The target is a YmdB family metallophosphoesterase from Mycoplasmopsis felis.

Target sequence: MELKILFIGDIFGLPGIVTIEKHLQRIVKKHNIDFVIAQGENITGRKGLNELDYIRLTKAGINCFTMGNHVWANEDIYNFIHNSNVIRPLNIMSIYPGLGSKIFEIKNFRLRVSSLLGQTFNELLEPWKQTTSRFIYWCIWWN

Starting nanobody, numbered sequentially rather than by an antibody scheme: QVQLQESGGGLVQPGGSLRLSCAASGTTISDSYFGWYRQAPGKERELVASINRKGIKSYAESVEGRFTISRDNVKNTLYLQMNSLKPEDTAMYYCRDIYNQSWGQGTQVTVSS

In silico complex, binder last:
Amino acid sequence: MELKILFIGDIFGLPGIVTIEKHLQRIVKKHNIDFVIAQGENITGRKGLNELDYIRLTKAGINCFTMGNHVWANEDIYNFIHNSNVIRPLNIMSIYPGLGSKIFEIKNFRLRVSSLLGQTFNELLEPWKQTTSRFIYWCIWWN
Amino acid sequence: QVQLQESGGGLVQPGGSLRLSCAASGTTISDSYFGWYRQAPGKERELVASINRKGIKSYAESVEGRFTISRDNVKNTLYLQMNSLKPEDTAMYYCRDIYNQSWGQGTQVTVSS
Repeated sequence: MELKILFIGDIFGLPGIVTIEKHLQRIVKKHNIDFVIAQGENITGRKGLNELDYIRLTKAGINCFTMGNHVWANEDIYNFIHNSNVIRPLNIMSIYPGLGSKIFEIKNFRLRVSSLLGQTFNELLEPWKQTTSRFIYWCIWWN
Repeated sequence: QVQLQESGGGLVQPGGSLRLSCAASGTTISDSYFGWYRQAPGKERELVASINRKGIKSYAESVEGRFTISRDNVKNTLYLQMNSLKPEDTAMYYCRDIYNQSWGQGTQVTVSS
């Protein structure tokens, strides 16, 4: 038994949203995709993510969103990050809201999705935070 | 029009169990994305568990291993089985149809000795 995961590297503004709505379900069916992860930090206004766009893309078939350095760029994120499958970087200072890692149950698999900032975004990082896990699939974002 | 009615809350001792139910009308649970949310006094409402059309489930870290989301497609009812309850689980619990952005009225869970 296998688990097929689609990662969408970036969805950029309204044109990106429309493209996903138009094509994602066909791709999921053609390749028997079980779980769709998207980098969501540049969606709303090409910087950040708001709740309306989050729900819209979830309806289109995206199961969770990893975020990078633009996670806080749209202030609406504070209103819904606790209500969502948005995964902000795990290796940032603990005062920031939301979760850096979440577990999903898919078929008979457990999938951990985590987000990490690269070292070039040091102002958000806690020093030397590291995550390891068994049965984890993680996504790392730069920009 | 989507209508969601929660039930099954109550007062329970630490370590106890409760099963919450959410009866839905105007929506089909297996065709949508549903979640259980909770709001403790003075805190923001948070997602506790979710289940989508494909049966993909997610859980908040604080309840993982203790709570189980499920659904009965014949009864069109969403469930939250809550085991090993702690005082920190005390909150108003809400059912939500996430796609349709519809909320139930909530059911109170109180964990106290």

Every structure and binding change here came from a computer model, not from an experiment.

## Step 1: G55→D + I56→V

Swapped into the starting design, our first reference, G55→D + I56→V left predicted binding about the same. In the binder's CDR2, I56 had rested against target F35, F104 and I106, and the shorter valine kept F35 and I106, apparently enough of this hydrophobic patch. Position 55 only grazed target E105 either way. Neither replacement was kept.

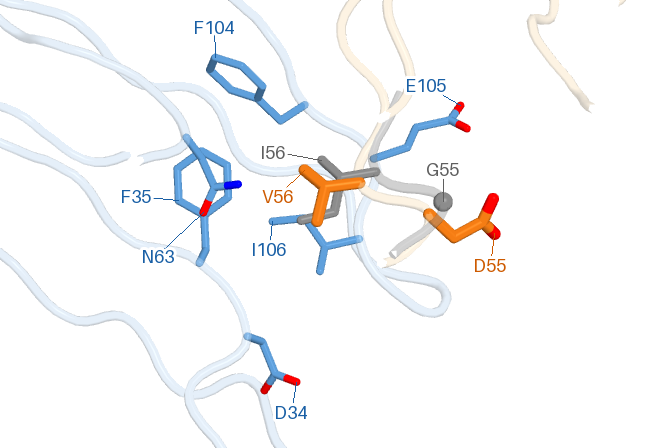
G55→D + I56→V near target F35, F104, E105 and I106, with old side chains gray, new ones orange and target residues blue. Throughout, dashed lines are the polar contacts of just the one model drawn; only those that persist from model to model count as bonds in the text.

## Step 2: I56→Y + S58→I

Next came I56→Y + S58→I, which lowered predicted affinity. Binder S58 had hydrogen-bonded to target N85 and touched F104. The model could not place the variant reliably. Tyrosine may have crowded the hydrophobic patch, or isoleucine may have suited the partly polar site at 58 poorly.

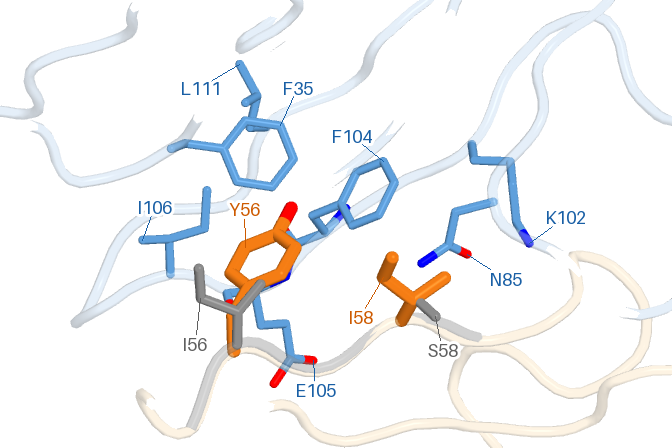
I56→Y + S58→I laid onto the reference pose, near target F35, N85, F104 and I106.

## Step 3: Y99→I

Y99→I, in CDR3, yielded a looser binder in the prediction. The tyrosine had lain against target T58 and K59, with its backbone hydrogen-bonded to K59. The variant's position was uncertain, but a broad ring plausibly covered this helix better than a compact, branched side chain could.

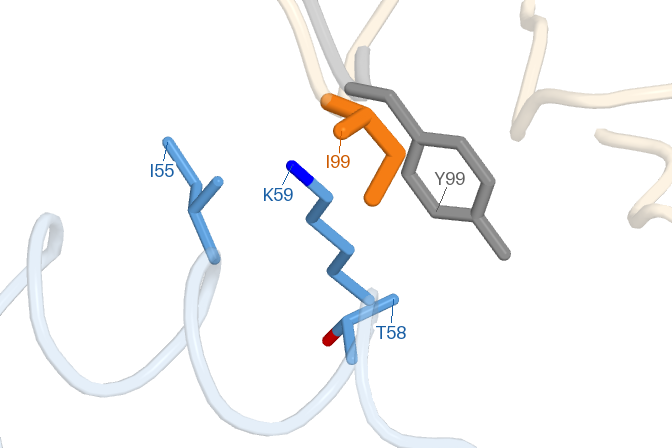
Y99→I beside target I55, T58 and K59.

## Step 4: Y33→L

The Y33→L variant was predicted to bind about as tightly as the reference. In CDR1, tyrosine had contacted target T58 and hydrogen-bonded to N85, whereas leucine only brushed T58. That hydrogen bond therefore seemed dispensable, though the reference kept its tyrosine.

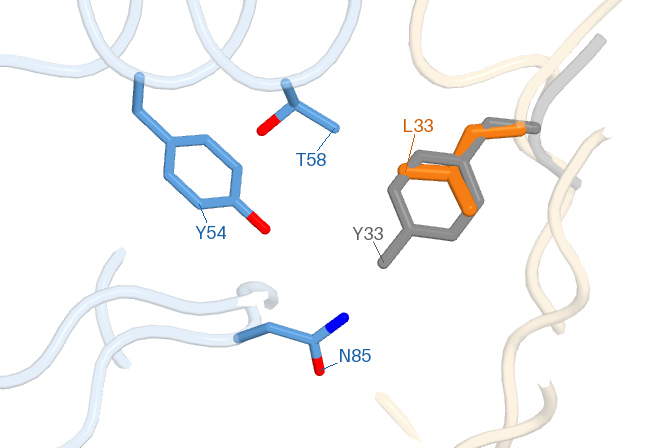
Y33→L near target Y54, T58 and N85.

## Step 5: Y99→K

After Y99→K, computed binding was reduced, and no dependable pose emerged. Lysine lacked the flat surface that tyrosine had offered target T58 and K59, and its positive charge beside K59 may have added a penalty.

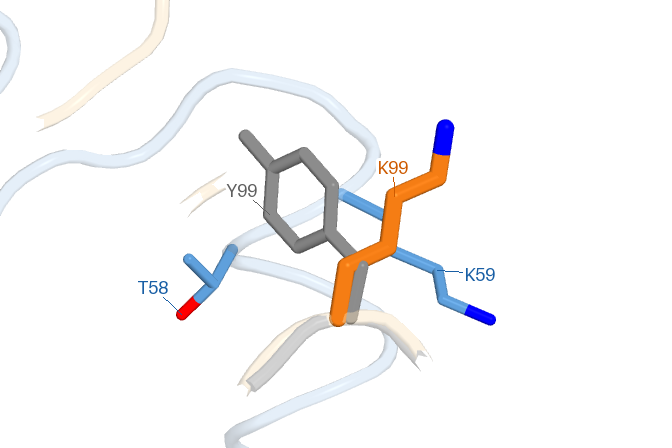
Y99→K laid onto the reference pose, beside target T58 and K59.

## Step 6: I56→R

Introduced into the reference, I56→R impaired predicted binding. The model settled on no clear arrangement, but a long, charged side chain was probably a poor match for the nonpolar target residues F35, F104 and I106.

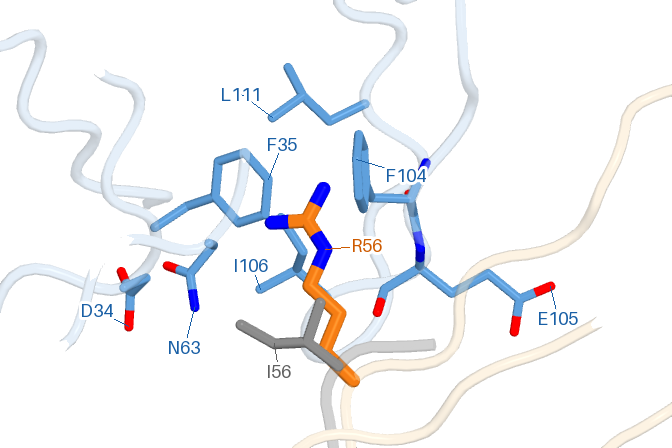
I56→R laid onto the reference pose, near target F35, F104 and I106.

## Step 7: S50→R + Y99→L

With S50→R + Y99→L, expected affinity fell and the binder's placement became uncertain. S50, in CDR2, had only skimmed target N85. Losing the ring at 99 fitted the earlier losses there, but the bulky arginine could also have been responsible.

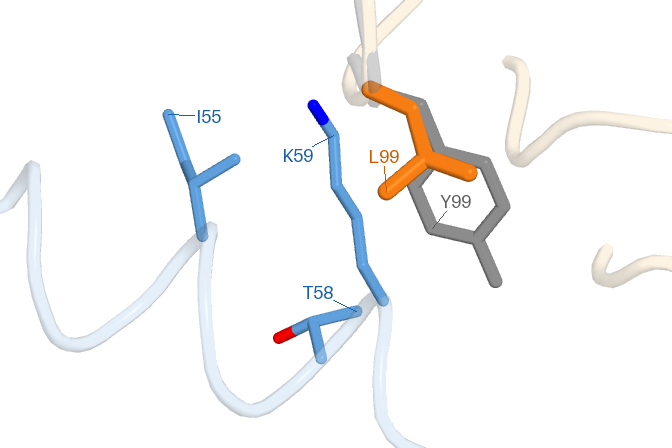
Y99→L laid onto the reference pose, beside target I55, T58 and K59.

## Step 8: I56→P

I56→P gave a binder predicted to be weaker, with no trustworthy pose. Proline is nonpolar, but its ring constrains the backbone. It may have reached the target's hydrophobic patch poorly, or disturbed the backbone hydrogen bond between neighboring binder K57 and target E105.

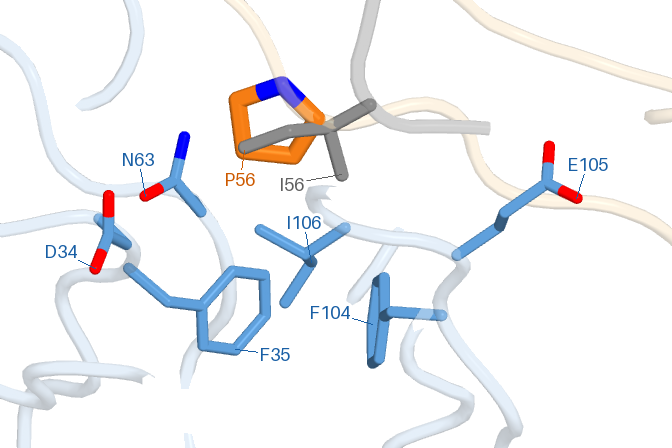
I56→P near target F35, F104, E105 and I106.

## Step 9: I98→V

The modelled I98→V complex was about as tight as the reference. Both side chains at this CDR3 position made only glancing contact with target I55, so trimming a methyl group presumably gave up little. The replacement was not retained.

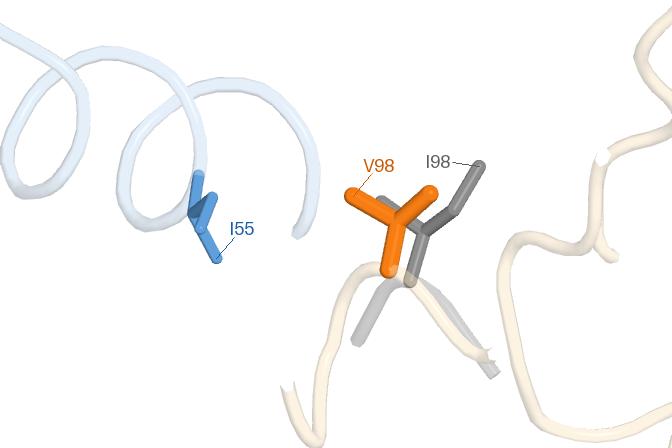
I98→V beside target I55.

## Step 10: S58→G

Predicted binding after S58→G was weaker, and the pose was unresolved. Glycine had no side chain to meet target F104 or N85 as serine had. Its flexibility may also have loosened the stretch of CDR2 that paired with the target's strand.

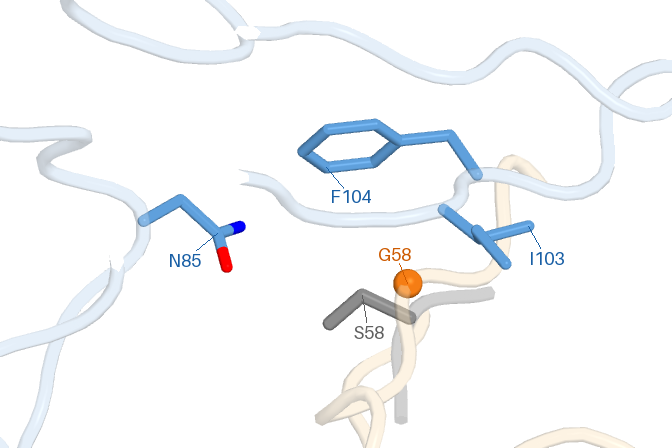
S58→G near target N85, I103 and F104.

## Step 11: Y33→R + R53→N

Made together, Y33→R + R53→N worsened computed binding and left the docking unclear. R53, in CDR2, had been at the fringe of target Q25 and K59. Y33 had firmer contacts with target T58 and N85, making arginine there the likelier cause, though the pair did not isolate it.

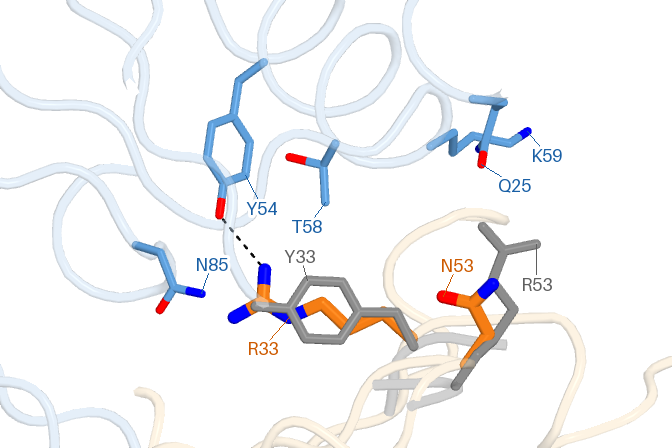
Y33→R + R53→N near target Q25, T58, K59 and N85.

## Step 12: Y33→T

Y33→T lowered predicted affinity, and the model found no convincing placement. Since leucine had been tolerated without bonding to target N85, losing that bond was an unlikely sole cause. Position 33 seemed instead to need more hydrophobic bulk than threonine supplied.

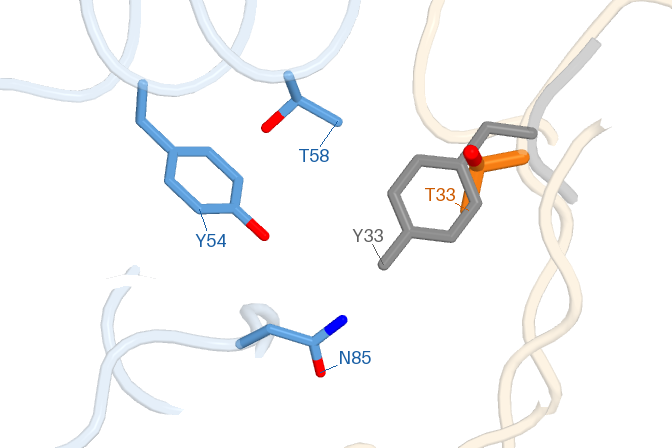
Y33→T near target Y54, T58 and N85.

## Step 13: K54→G + Y99→W

K54→G + Y99→W yielded a tighter binder in the prediction and became the new reference. Tryptophan preserved the packing against target T58 and K59 and added a hydrogen bond to T58. In CDR2, glycine gave up lysine's hydrogen bond to the backbone of target I33. The contacts pointed toward the larger ring as the benefit, but neither replacement was tried alone.

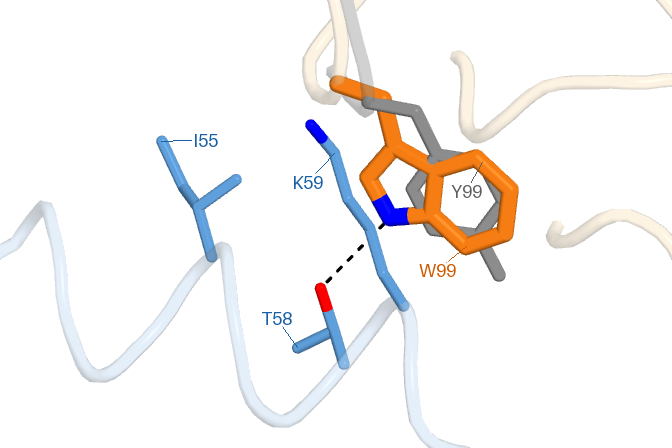
Y99→W beside target I55, T58 and K59.

## Step 14: Y59→W + R96→M

The Y59→W + R96→M variant was expected to bind about as well as the reference. In CDR2, Y59 had touched target E105 and shared a backbone hydrogen bond with I103. Tryptophan lost that bond but spread across I103, F104 and E105. In CDR3, methionine abandoned the salt bridge to target E51.

Elsewhere, binder K57 gained packing with target E105, while binder Y33 lost target T58, and binder L47 lost target H82 and S84. Gains and losses may have cancelled, and the reference stood.

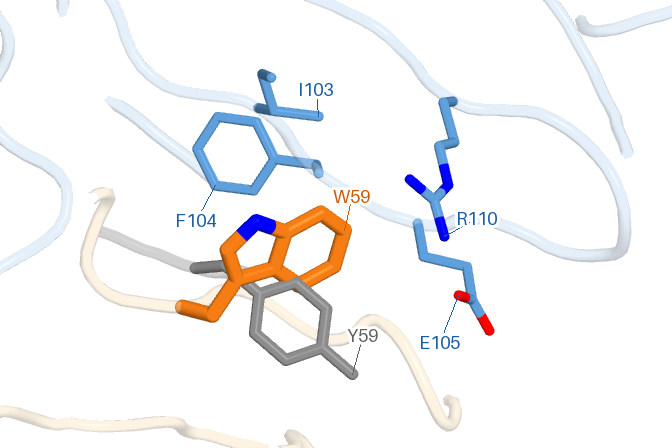
Y59→W near target I103, F104, E105 and R110.

## Step 15: Y59→I

Modelled binding after Y59→I was improved, and the replacement was carried forward. Isoleucine kept the backbone hydrogen bond to target I103 and lost the contact with E105, so the contacts did not explain the gain. Possibly this β-branched residue favored the extended backbone needed for strand pairing.

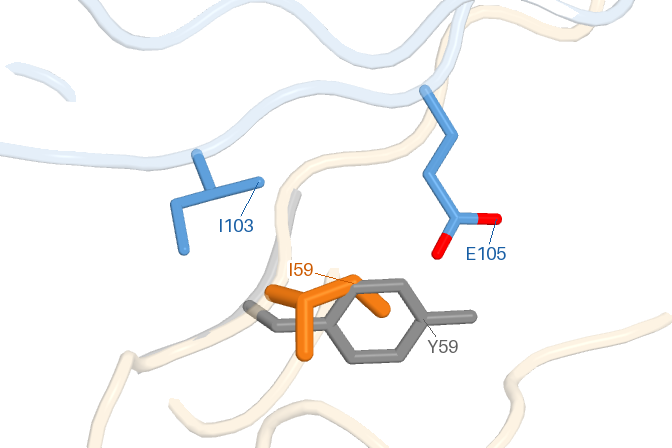
Y59→I near target I103 and E105.

## Step 16: G54→R + I98→L

Added to that reference, G54→R + I98→L boosted predicted binding, and both were kept. Arginine restored the hydrogen bond to the target's I33 backbone. Leucine, branching farther out than isoleucine, settled against target I55 in a fuller hydrophobic contact. In the framework, E61 gained contact with target I103, while Y37 lost its hydrogen bond to the target's N83 backbone. Either replacement, or both, could have supplied the gain.

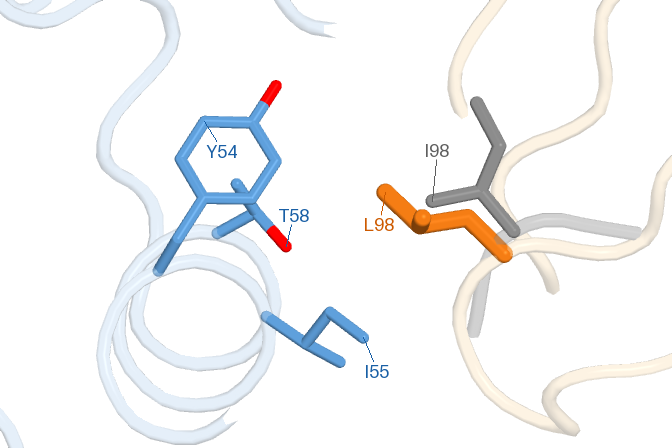
I98→L beside target Y54, I55 and T58.

## Step 17: S58→D

With S58→D, predicted affinity dropped. By now, serine contacted only target F104, and aspartate kept this while adding a salt bridge to target K102. Binder L98 also gained target Y54, while binder L47 lost target S84. The contacts did not clearly account for the decline, but stripping water from a carboxylate beside F104 may have cost more than the salt bridge returned.

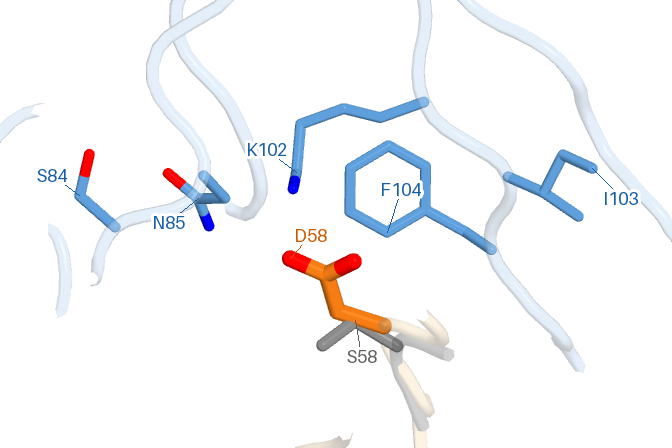
S58→D near target N85, K102 and F104.

## Step 18: R53→H + S58→H

R53→H + S58→H produced a binder computed to be roughly equivalent to the reference. Position 53 lost its faint contact with target Q25. H58 nestled against target N85, K102 and F104 and hydrogen-bonded to the I103 backbone, while binder E64 lost contact with I103. The added contacts brought no net gain, and the pair was not kept.

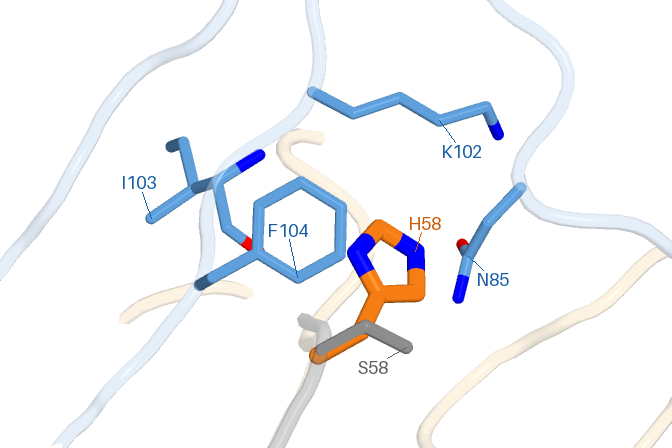
S58→H near target N85, K102, I103 and F104.

## The final design

The best design was the one from step 16. Carrying K54→R + Y59→I + I98→L + Y99→W, it had a confidently modelled interface and was predicted to bind far better than the start.

Final sequence: QVQLQESGGGLVQPGGSLRLSCAASGTTISDSYFGWYRQAPGKERELVASINRRGIKSIAESVEGRFTISRDNVKNTLYLQMNSLKPEDTAMYYCRDLWNQSWGQGTQVTVSS

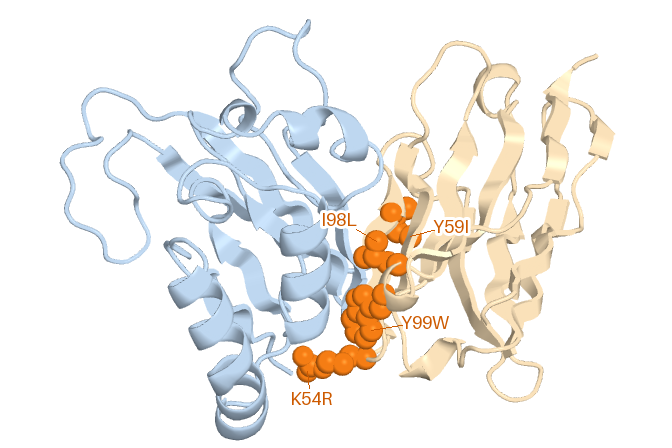
The whole final complex, with the target pale blue, the binder pale orange and side chains that differ from the start as orange spheres.

## What this target wanted

Along the target's strand, the predictions favored backbone pairing of binder K57 and I59 with target E105 and I103. Position 56 suited a branched aliphatic residue against target F35 and I106, rather than arginine or proline. Position 58 suited a neutral polar residue, serine or possibly histidine, rather than glycine or aspartate.

Against the target's helix, they favored an aromatic ring at 99, with tryptophan on target T58 and K59 in the best design, and disfavored isoleucine or lysine there. Leucine at 98 and glutamine at 101 covered target I55. Position 33 accepted tyrosine or leucine, whereas threonine fared worse.

Around these, binder Y37, E44 and L47 met the target's H82–S84 loop, and R54 reached the target's I33 backbone. Binder E61, E64 and R96 formed salt bridges with target R112, R110 and E51, respectively, though none was tested in isolation. Overall, the predictions favored well-fitted hydrophobic side chains and intact backbone pairing over simply adding contacts.